# Fitting a Minibinder to a DUF3305 Protein

Let's begin with the surface the binder covered: a patch where helices, strands and loops meet, with aromatic and aliphatic side chains lying among polar ones. It belongs to our target, a DUF3305 domain-containing protein from Thiotrichales.

The target: MSTHHPETLPQALPIAAILEKRPSISRWADAYWTATGVIVGERSEPNATLLHTSNGIAQYLYPGLTARLHLDECESYYHNLKAPYPSGYIVASLAADGTPTPYHFTLSFDEANSYLQGSAQVYPVPLPPELYCWVEAYVLEHYAPELRKKRRLTDINDKGH

The starting binder, 63 residues long: MEEEYIKLFIKSYKEAKKHYGDDGTDSYALMSVYVELSRKFDINSPEGQKVIKNFKKYLKELQ

The two are predicted to dock like this:
Amino acid sequence: MSTHHPETLPQALPIAAILEKRPSISRWADAYWTATGVIVGERSEPNATLLHTSNGIAQYLYPGLTARLHLDECESYYHNLKAPYPSGYIVASLAADGTPTPYHFTLSFDEANSYLQGSAQVYPVPLPPELYCWVEAYVLEHYAPELRKKRRLTDINDKGH
Amino acid sequence: MEEEYIKLFIKSYKEAKKHYGDDGTDSYALMSVYVELSRKFDINSPEGQKVIKNFKKYLKELQ
Repeated sequence: MSTHHPETLPQALPIAAILEKRPSISRWADAYWTATGVIVGERSEPNATLLHTSNGIAQYLYPGLTARLHLDECESYYHNLKAPYPSGYIVASLAADGTPTPYHFTLSFDEANSYLQGSAQVYPVPLPPELYCWVEAYVLEHYAPELRKKRRLTDINDKGH
Repeated sequence: MEEEYIKLFIKSYKEAKKHYGDDGTDSYALMSVYVELSRKFDINSPEGQKVIKNFKKYLKELQ
């Protein structure tokens, strides 16, 4: 009995983020946070569920995020997949003590950059294979670069006014 | 260490601009640089954040 949908791509996948609280090398500096990955799947754990502690590093699970694909972002997805390090982006708000609360996840360069230019914390993470393949299939189905290509070839010496 | 960061930033930015060509937006090149730095350094450490702050300042000066 098949449990997957090879003919129809889901437009959204449940995501849990994996973040780590790390000690600063300087004893005067506060601990800091980074993101190490995401996993695909529904989770019922509360946010900030401790998974593992080793060598002063505490690893936490943050379920409750969604990876969502949109037709008008396919160009951004395409370029992300072609980049040297294809990535997802966890977006978080920071408490006064620096503790993050992830609230959004995106695969779009454009969307991630808009958050990065603002006050949110943006954590890039590697794409697990399931997520990479899902985005790639979506882009292949919905994005035709030869038909949607836009070019500016006539004005190389733009004066920048 | 700052010299290494500067060299990596310049190299990554030039490669990203070539990769995306004239039709790419600055957001694609800049996000690619941000990601590359995140893969080569712990950008969220205090030292990494100094590099990111200078990168963000540089970005604002380019516009």

Every structure and outcome here was computed, so take them as plausible predictions that no experiment has checked.

The binder's second helix lay across the patch, with its M31 against target Y89, F109, A112, N113 and L116. A script made each candidate by editing the best design so far, which I'll call the incumbent.

## 1. Y20F/Y28H/D42P/I52V

Y20F/Y28H/D42P/I52V was predicted to improve binding. Binder H28 kept the tyrosine's packing against target H79 and F109 and added hydrogen bonds to S76, H79 and D110, so a smaller polar ring may suit this spot. Binder F20 traded a hydrogen bond for contact with target A83 and F109, P42 gave up the aspartate's polar bonds, and V52 grazed target L116. No edit was isolated, and all four went into the new incumbent.

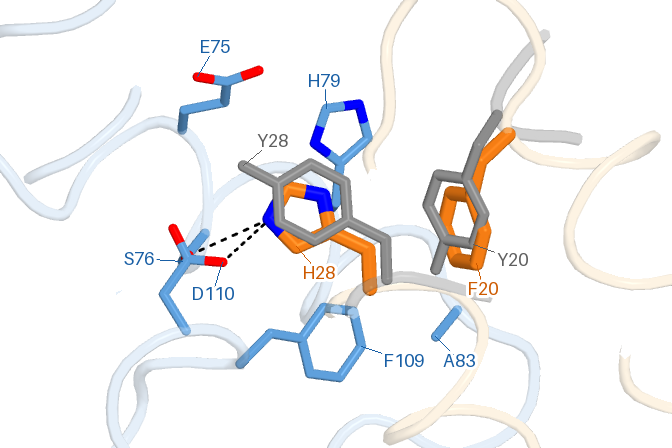
Y28H and Y20F, with old side chains gray, new ones orange, and target residues, including S76, H79, F109 and D110, blue. Each close-up shows one of several predicted models, with close polar atoms joined by dashes; the text follows the consensus of the predictions, so the two can differ.

## 2. M31T/V35M

Binding-wise, M31T/V35M was predicted to be severely impaired. Binder M31 had filled the hydrophobic centre, with V35 alongside on target S87 and Y89. The candidate could not be placed reliably, so I can only suggest that shortening one side chain and lengthening the other spoiled the fit.

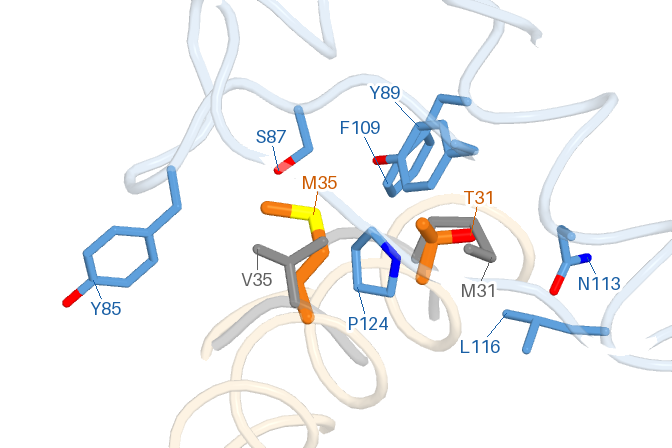
M31T and V35M near target S87, Y89, F109 and L116.

## 3. E36Y/Q49S

So, E36Y/Q49S versus the incumbent: the candidate was predicted to bind more weakly. Binder Y36 rested on target Y85, as the glutamate had. The shorter S49 no longer reached target Q121, which may explain the loss.

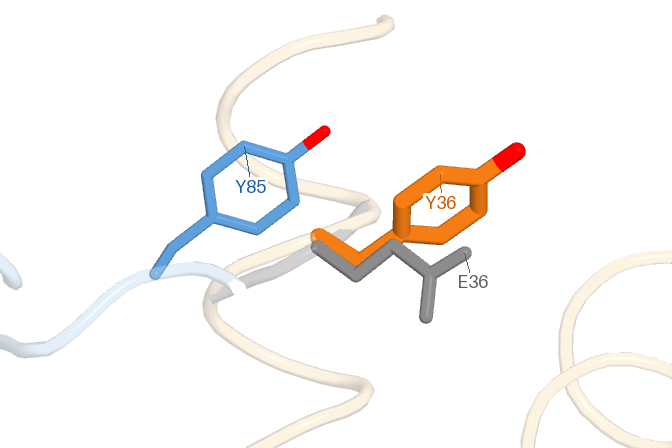
E36Y beside target Y85.

## 4. M31Q/S45T

It seemed from the modelling that M31Q/S45T bound far less strongly than the incumbent. Binder Q31 hydrogen-bonded to target N80 and Y89 but lost most of the methionine's packing. Binder T45 left target Y32, and the whole binder shifted. Polar bonds were apparently a poor exchange for hydrophobic contact.

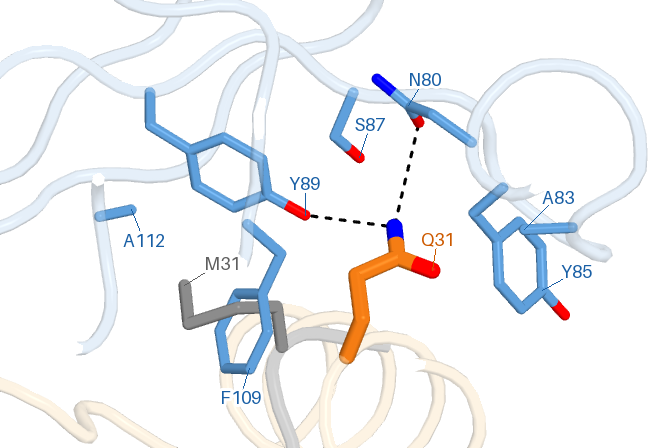
M31Q among target N80, Y89, F109 and A112.

## 5. F20Q/H28N/Y34R/R39H

Carrying F20Q/H28N/Y34R/R39H, the binder was expected to bind far more weakly than the incumbent. No dependable complex emerged. Perhaps it missed the rings that had covered target H79, F109, L116 and P124.

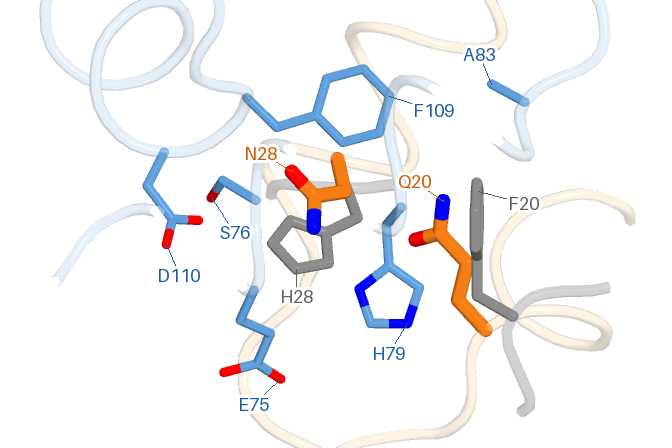
H28N and F20Q, laid onto the incumbent's pose, near target S76, H79, F109 and D110.

## 6. L30Y/V35L/S45K/E47A

L30Y/V35L/S45K/E47A was predicted to impair binding greatly. Binder V35 had sat against target S87 and Y89, and S45 against target Y32. Larger replacements might crowd those spots, but without a trustworthy structure the cause stayed open.

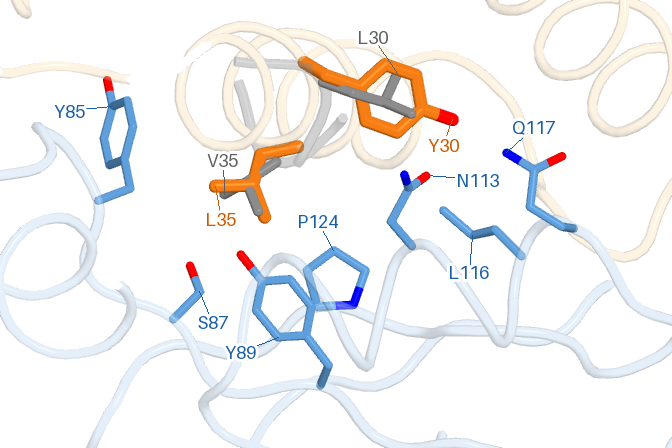
V35L and L30Y near target S87, Y89, N113 and Q117.

## 7. F20I/Y34F

In predicted binding, F20I/Y34F was much impaired. Binder I20 only brushed target H79, and binder H28 lost its hydrogen bonds to target S76 and H79. Binder F34 kept its packing but, lacking a hydroxyl, lost the bond to the backbone of target V122.

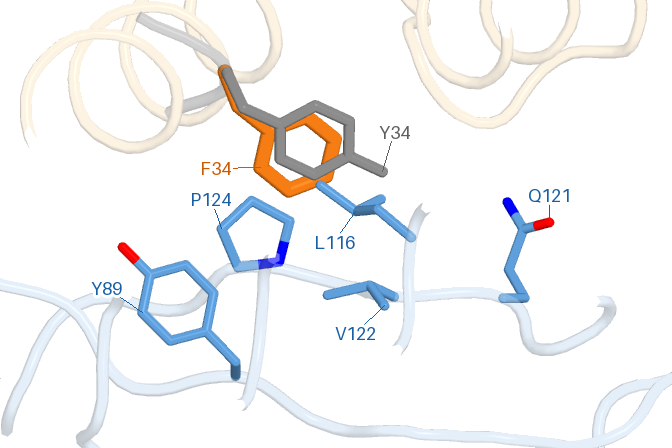
Y34F beside target L116, V122 and P124.

## 8. D23N/Y34I/S38T/P46V

Now D23N/Y34I/S38T/P46V against the incumbent: computed binding was far weaker. The edits removed the charge that had paired with target K149 and the ring that had covered target L116, V122 and P124. Either could matter, but the candidate's placement was too uncertain to tell.

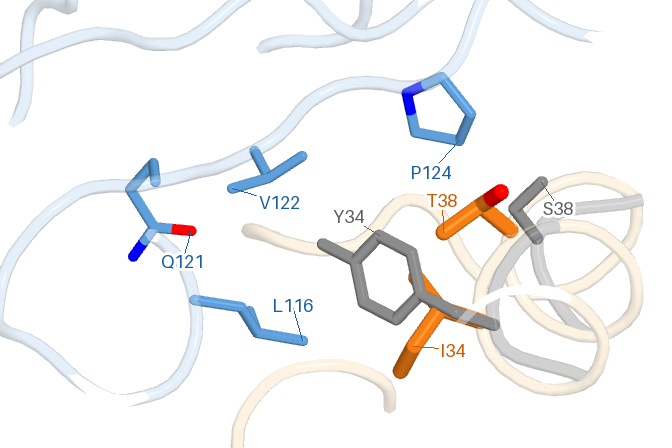
Y34I and S38T near target L116, V122 and P124.

## 9. F20Y/E36A/R39E/Q49M

F20Y/E36A/R39E/Q49M appeared, in the prediction, to bind much less strongly, and it found no convincing position. Binder E36 and R39 had both leaned on target Y85. Since the starting design had accommodated Y20, I suspect the other edits contributed.

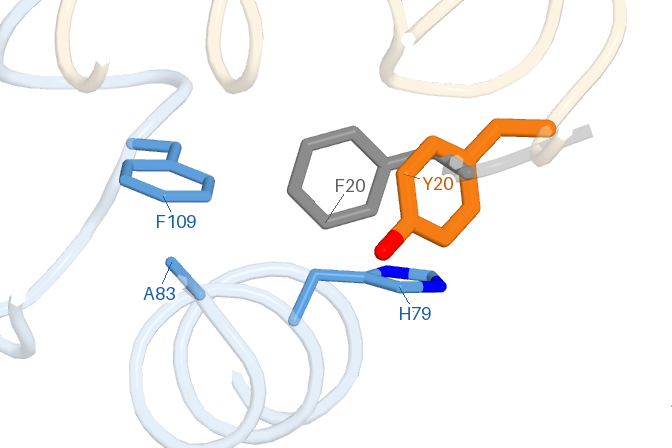
F20Y, laid onto the incumbent's pose, near target H79, A83 and F109.

## 10. L30K/S38Y

With L30K/S38Y, the binder fell far below the incumbent in predicted binding. Its K30 made no lasting contact, while Y38 gained hydrogen bonds to target T34 and the backbone of A35. But binder H28 lost its bond to target H79, and N44 its bonds to target Q121 and V122. The bulky ring may have disturbed its surroundings.

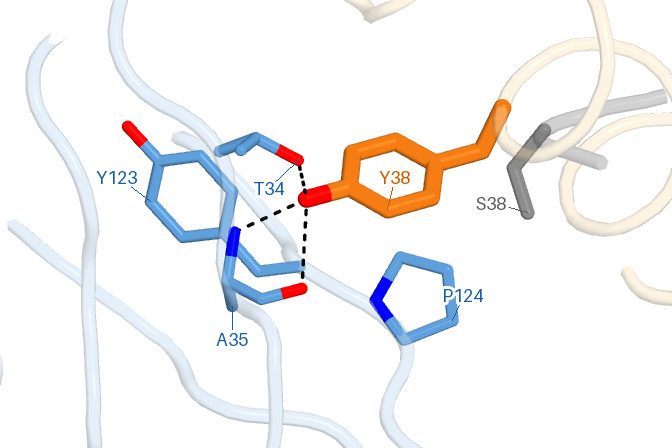
S38Y beside target T34, A35 and P124.

## 11. F20K/H28K/P46G/Q49R

F20K/H28K/P46G/Q49R was expected to weaken binding. Binder K20 lost the phenylalanine's contacts. Binder K28 still lay against target H79 and F109 but made none of the histidine's hydrogen bonds, suggesting that a flexible amine could not replace the ring's geometry.

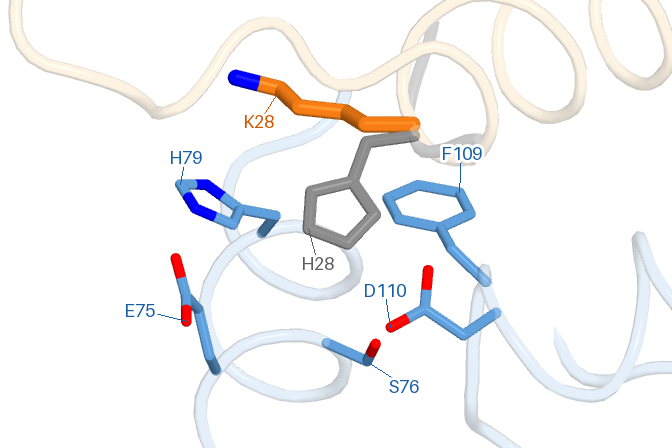
H28K among target E75, S76, H79, F109 and D110.

## 12. D23N/S32T/Y34F/E47Y

As for binding, D23N/S32T/Y34F/E47Y was modelled as impaired. Binder N23 lost the aspartate's links to target H79 and K149, and F34 lost hold of target V122. The binder shifted and its F20 came off the surface, which new contacts elsewhere apparently did not offset.

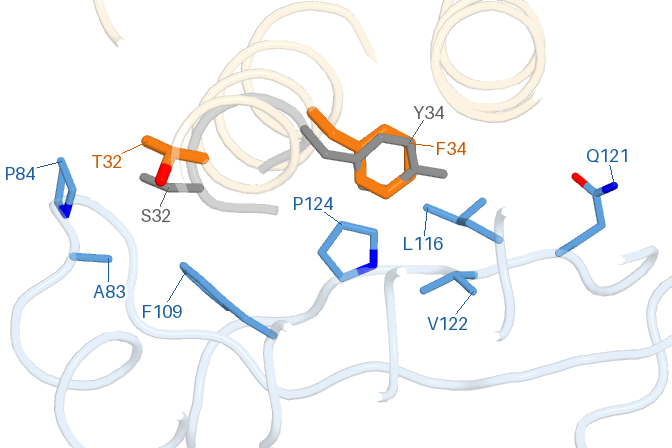
Y34F and S32T near target F109, L116, V122 and P124.

## 13. F20I/D22P/E36D/P42L

So, F20I/D22P/E36D/P42L versus the incumbent: much weaker predicted binding. Binder I20 and D36 only skimmed target H79 and Y85 respectively, and L42 left target Y32. As in the earlier F20I candidate, binder H28 lost hydrogen bonds, hinting that F20 helped to seat it.

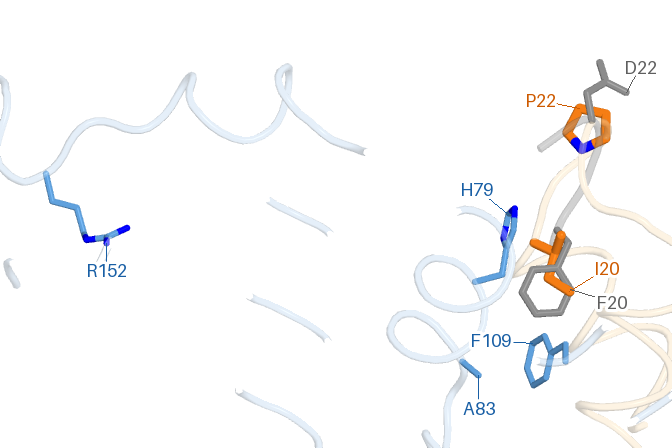
F20I and D22P near target H79, A83, F109 and R152.

## 14. S32A/Y34R/S38H/R39N

The modelling suggested that S32A/Y34R/S38H/R39N bound far less strongly. Of the tyrosine's partners, binder R34 kept only target L116, while N39 left target Y85 and the binder moved. Its H38 did bond to target T34, but again that bond accompanied a loss overall.

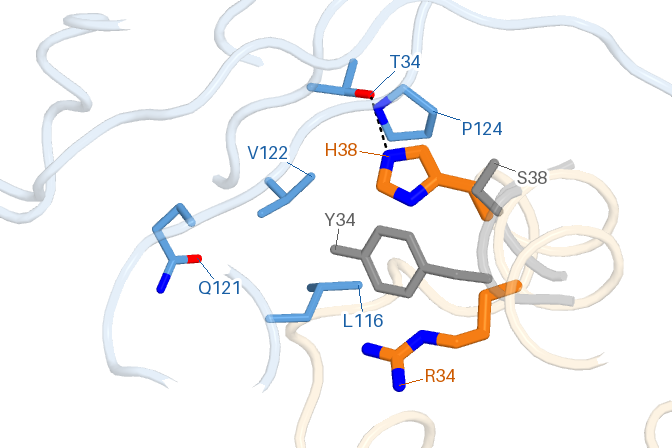
Y34R and S38H near target T34, L116, V122 and P124.

## 15. S38V/P42L

Carrying S38V/P42L, the binder was greatly impaired in computed binding. Its V38 settled against target P124, but L42 lost target Y32, and binder N44 lost hydrogen bonds to target Q121 and V122. The rigid proline may have been holding that loop in shape.

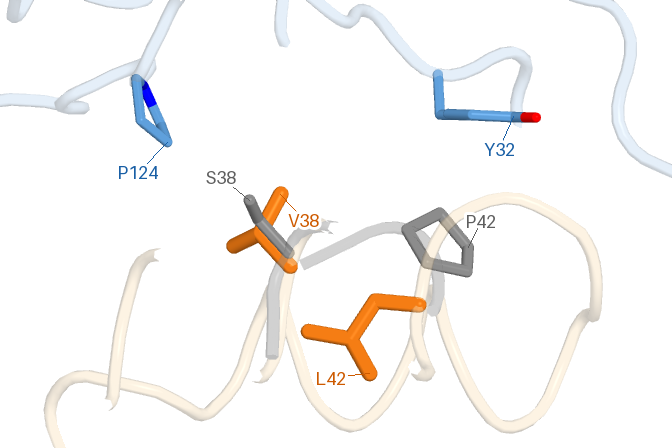
P42L and S38V with target Y32 and P124.

## 16. L30Y/Y34F

L30Y/Y34F was predicted to impair binding. Binder Y30 made only glancing contact, F34 lost both packing and the hydrogen bond at target V122, and binder Q49 left target Q121. The missing hydroxyl was again a suspect, though Y34F never came alone.

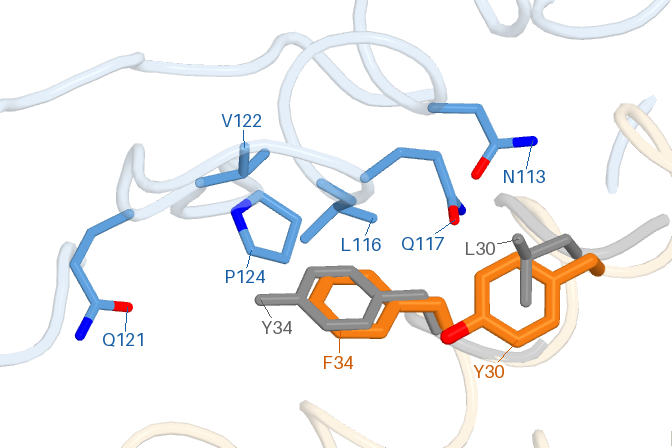
Y34F and L30Y near target N113, L116, V122 and P124.

## 17. G24A/K56Q

Binding-wise, G24A/K56Q was predicted to be improved. Binder A24 packed against target H79, which the glycine had hardly reached. Binder Q56 kept the bond to the backbone of target L116, and binder K53 gained bonds to the backbone of target L116 and G118, although F20 left target F109. The added methyl, the removed charge or both may have helped, and this became the incumbent.

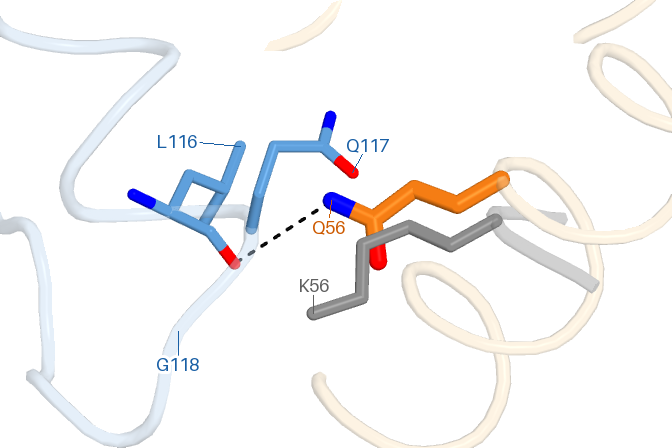
K56Q beside target L116, Q117 and G118.

## 18. L30F/E36Q

L30F/E36Q versus the new incumbent: they were expected to bind about equally. Binder F30 gained packing on target N113 and L116, and Q36 stayed on target Y85. Meanwhile binder Y34 and V52 lost packing on target V122 and L116 respectively, perhaps cancelling the gain. The incumbent stayed.

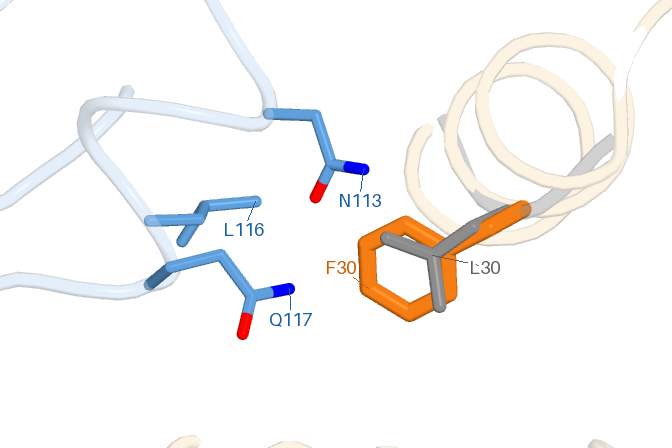
L30F beside target N113, L116 and Q117.

## 19. L30F/M31E/E47P/Q56G

It seemed from the prediction that L30F/M31E/E47P/Q56G bound far less strongly. Binder E31 hydrogen-bonded to target Y89 but lost A112, N113 and L116. Binder G56 made no steady contact, and the pose moved. A charge in the hydrophobic centre was plausibly costly.

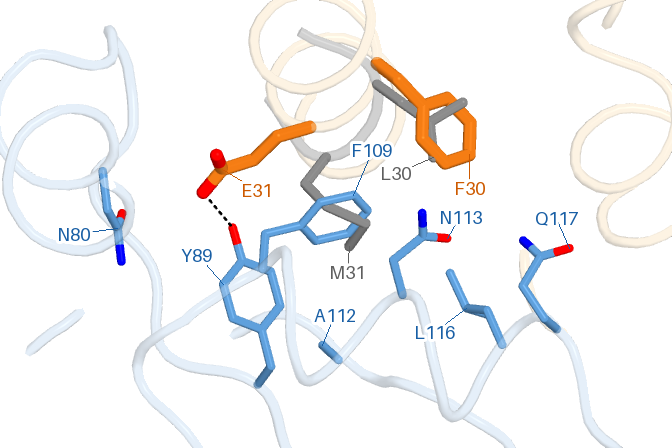
M31E and L30F among target Y89, F109, N113 and L116.

## What this target wants

The best design was candidate 17, carrying Y20F/G24A/Y28H/D42P/I52V/K56Q. It was predicted to bind far better than the start, with a confidently modelled interface.

Its sequence: MEEEYIKLFIKSYKEAKKHFGDDATDSHALMSVYVELSRKFPINSPEGQKVVKNFQKYLKELQ

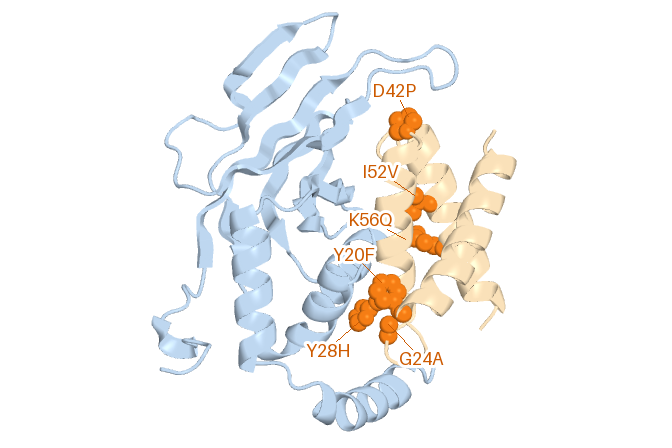
The final complex, with the target pale blue, the binder pale orange, and side chains that differ from the start as orange spheres.

What should you take away? Edits always came in groups, so these preferences are inferences. At the centre, the predictions favored hydrophobic binder residues: M31 spanning target Y89, F109 and L116, and compact V35 on target S87 and Y89. They also favored binder Y34, whose ring covered target L116 and P124 while its hydroxyl reached the backbone of V122.

Around target H79, they favored a hydrogen-bonding histidine at binder position 28, phenylalanine at 20 and alanine at 24. Elsewhere, the best design kept a small serine at 38, proline at 42 against target Y32, and hydrogen bonds from its N44, K53 and Q56 to the target's backbone.

The predictions argued against polar or charged replacements at binder position 31, removing the rings at 20, 28 or 34, and enlarging 38. A new contact often came at the price of established ones, so judge each edit by the whole interface.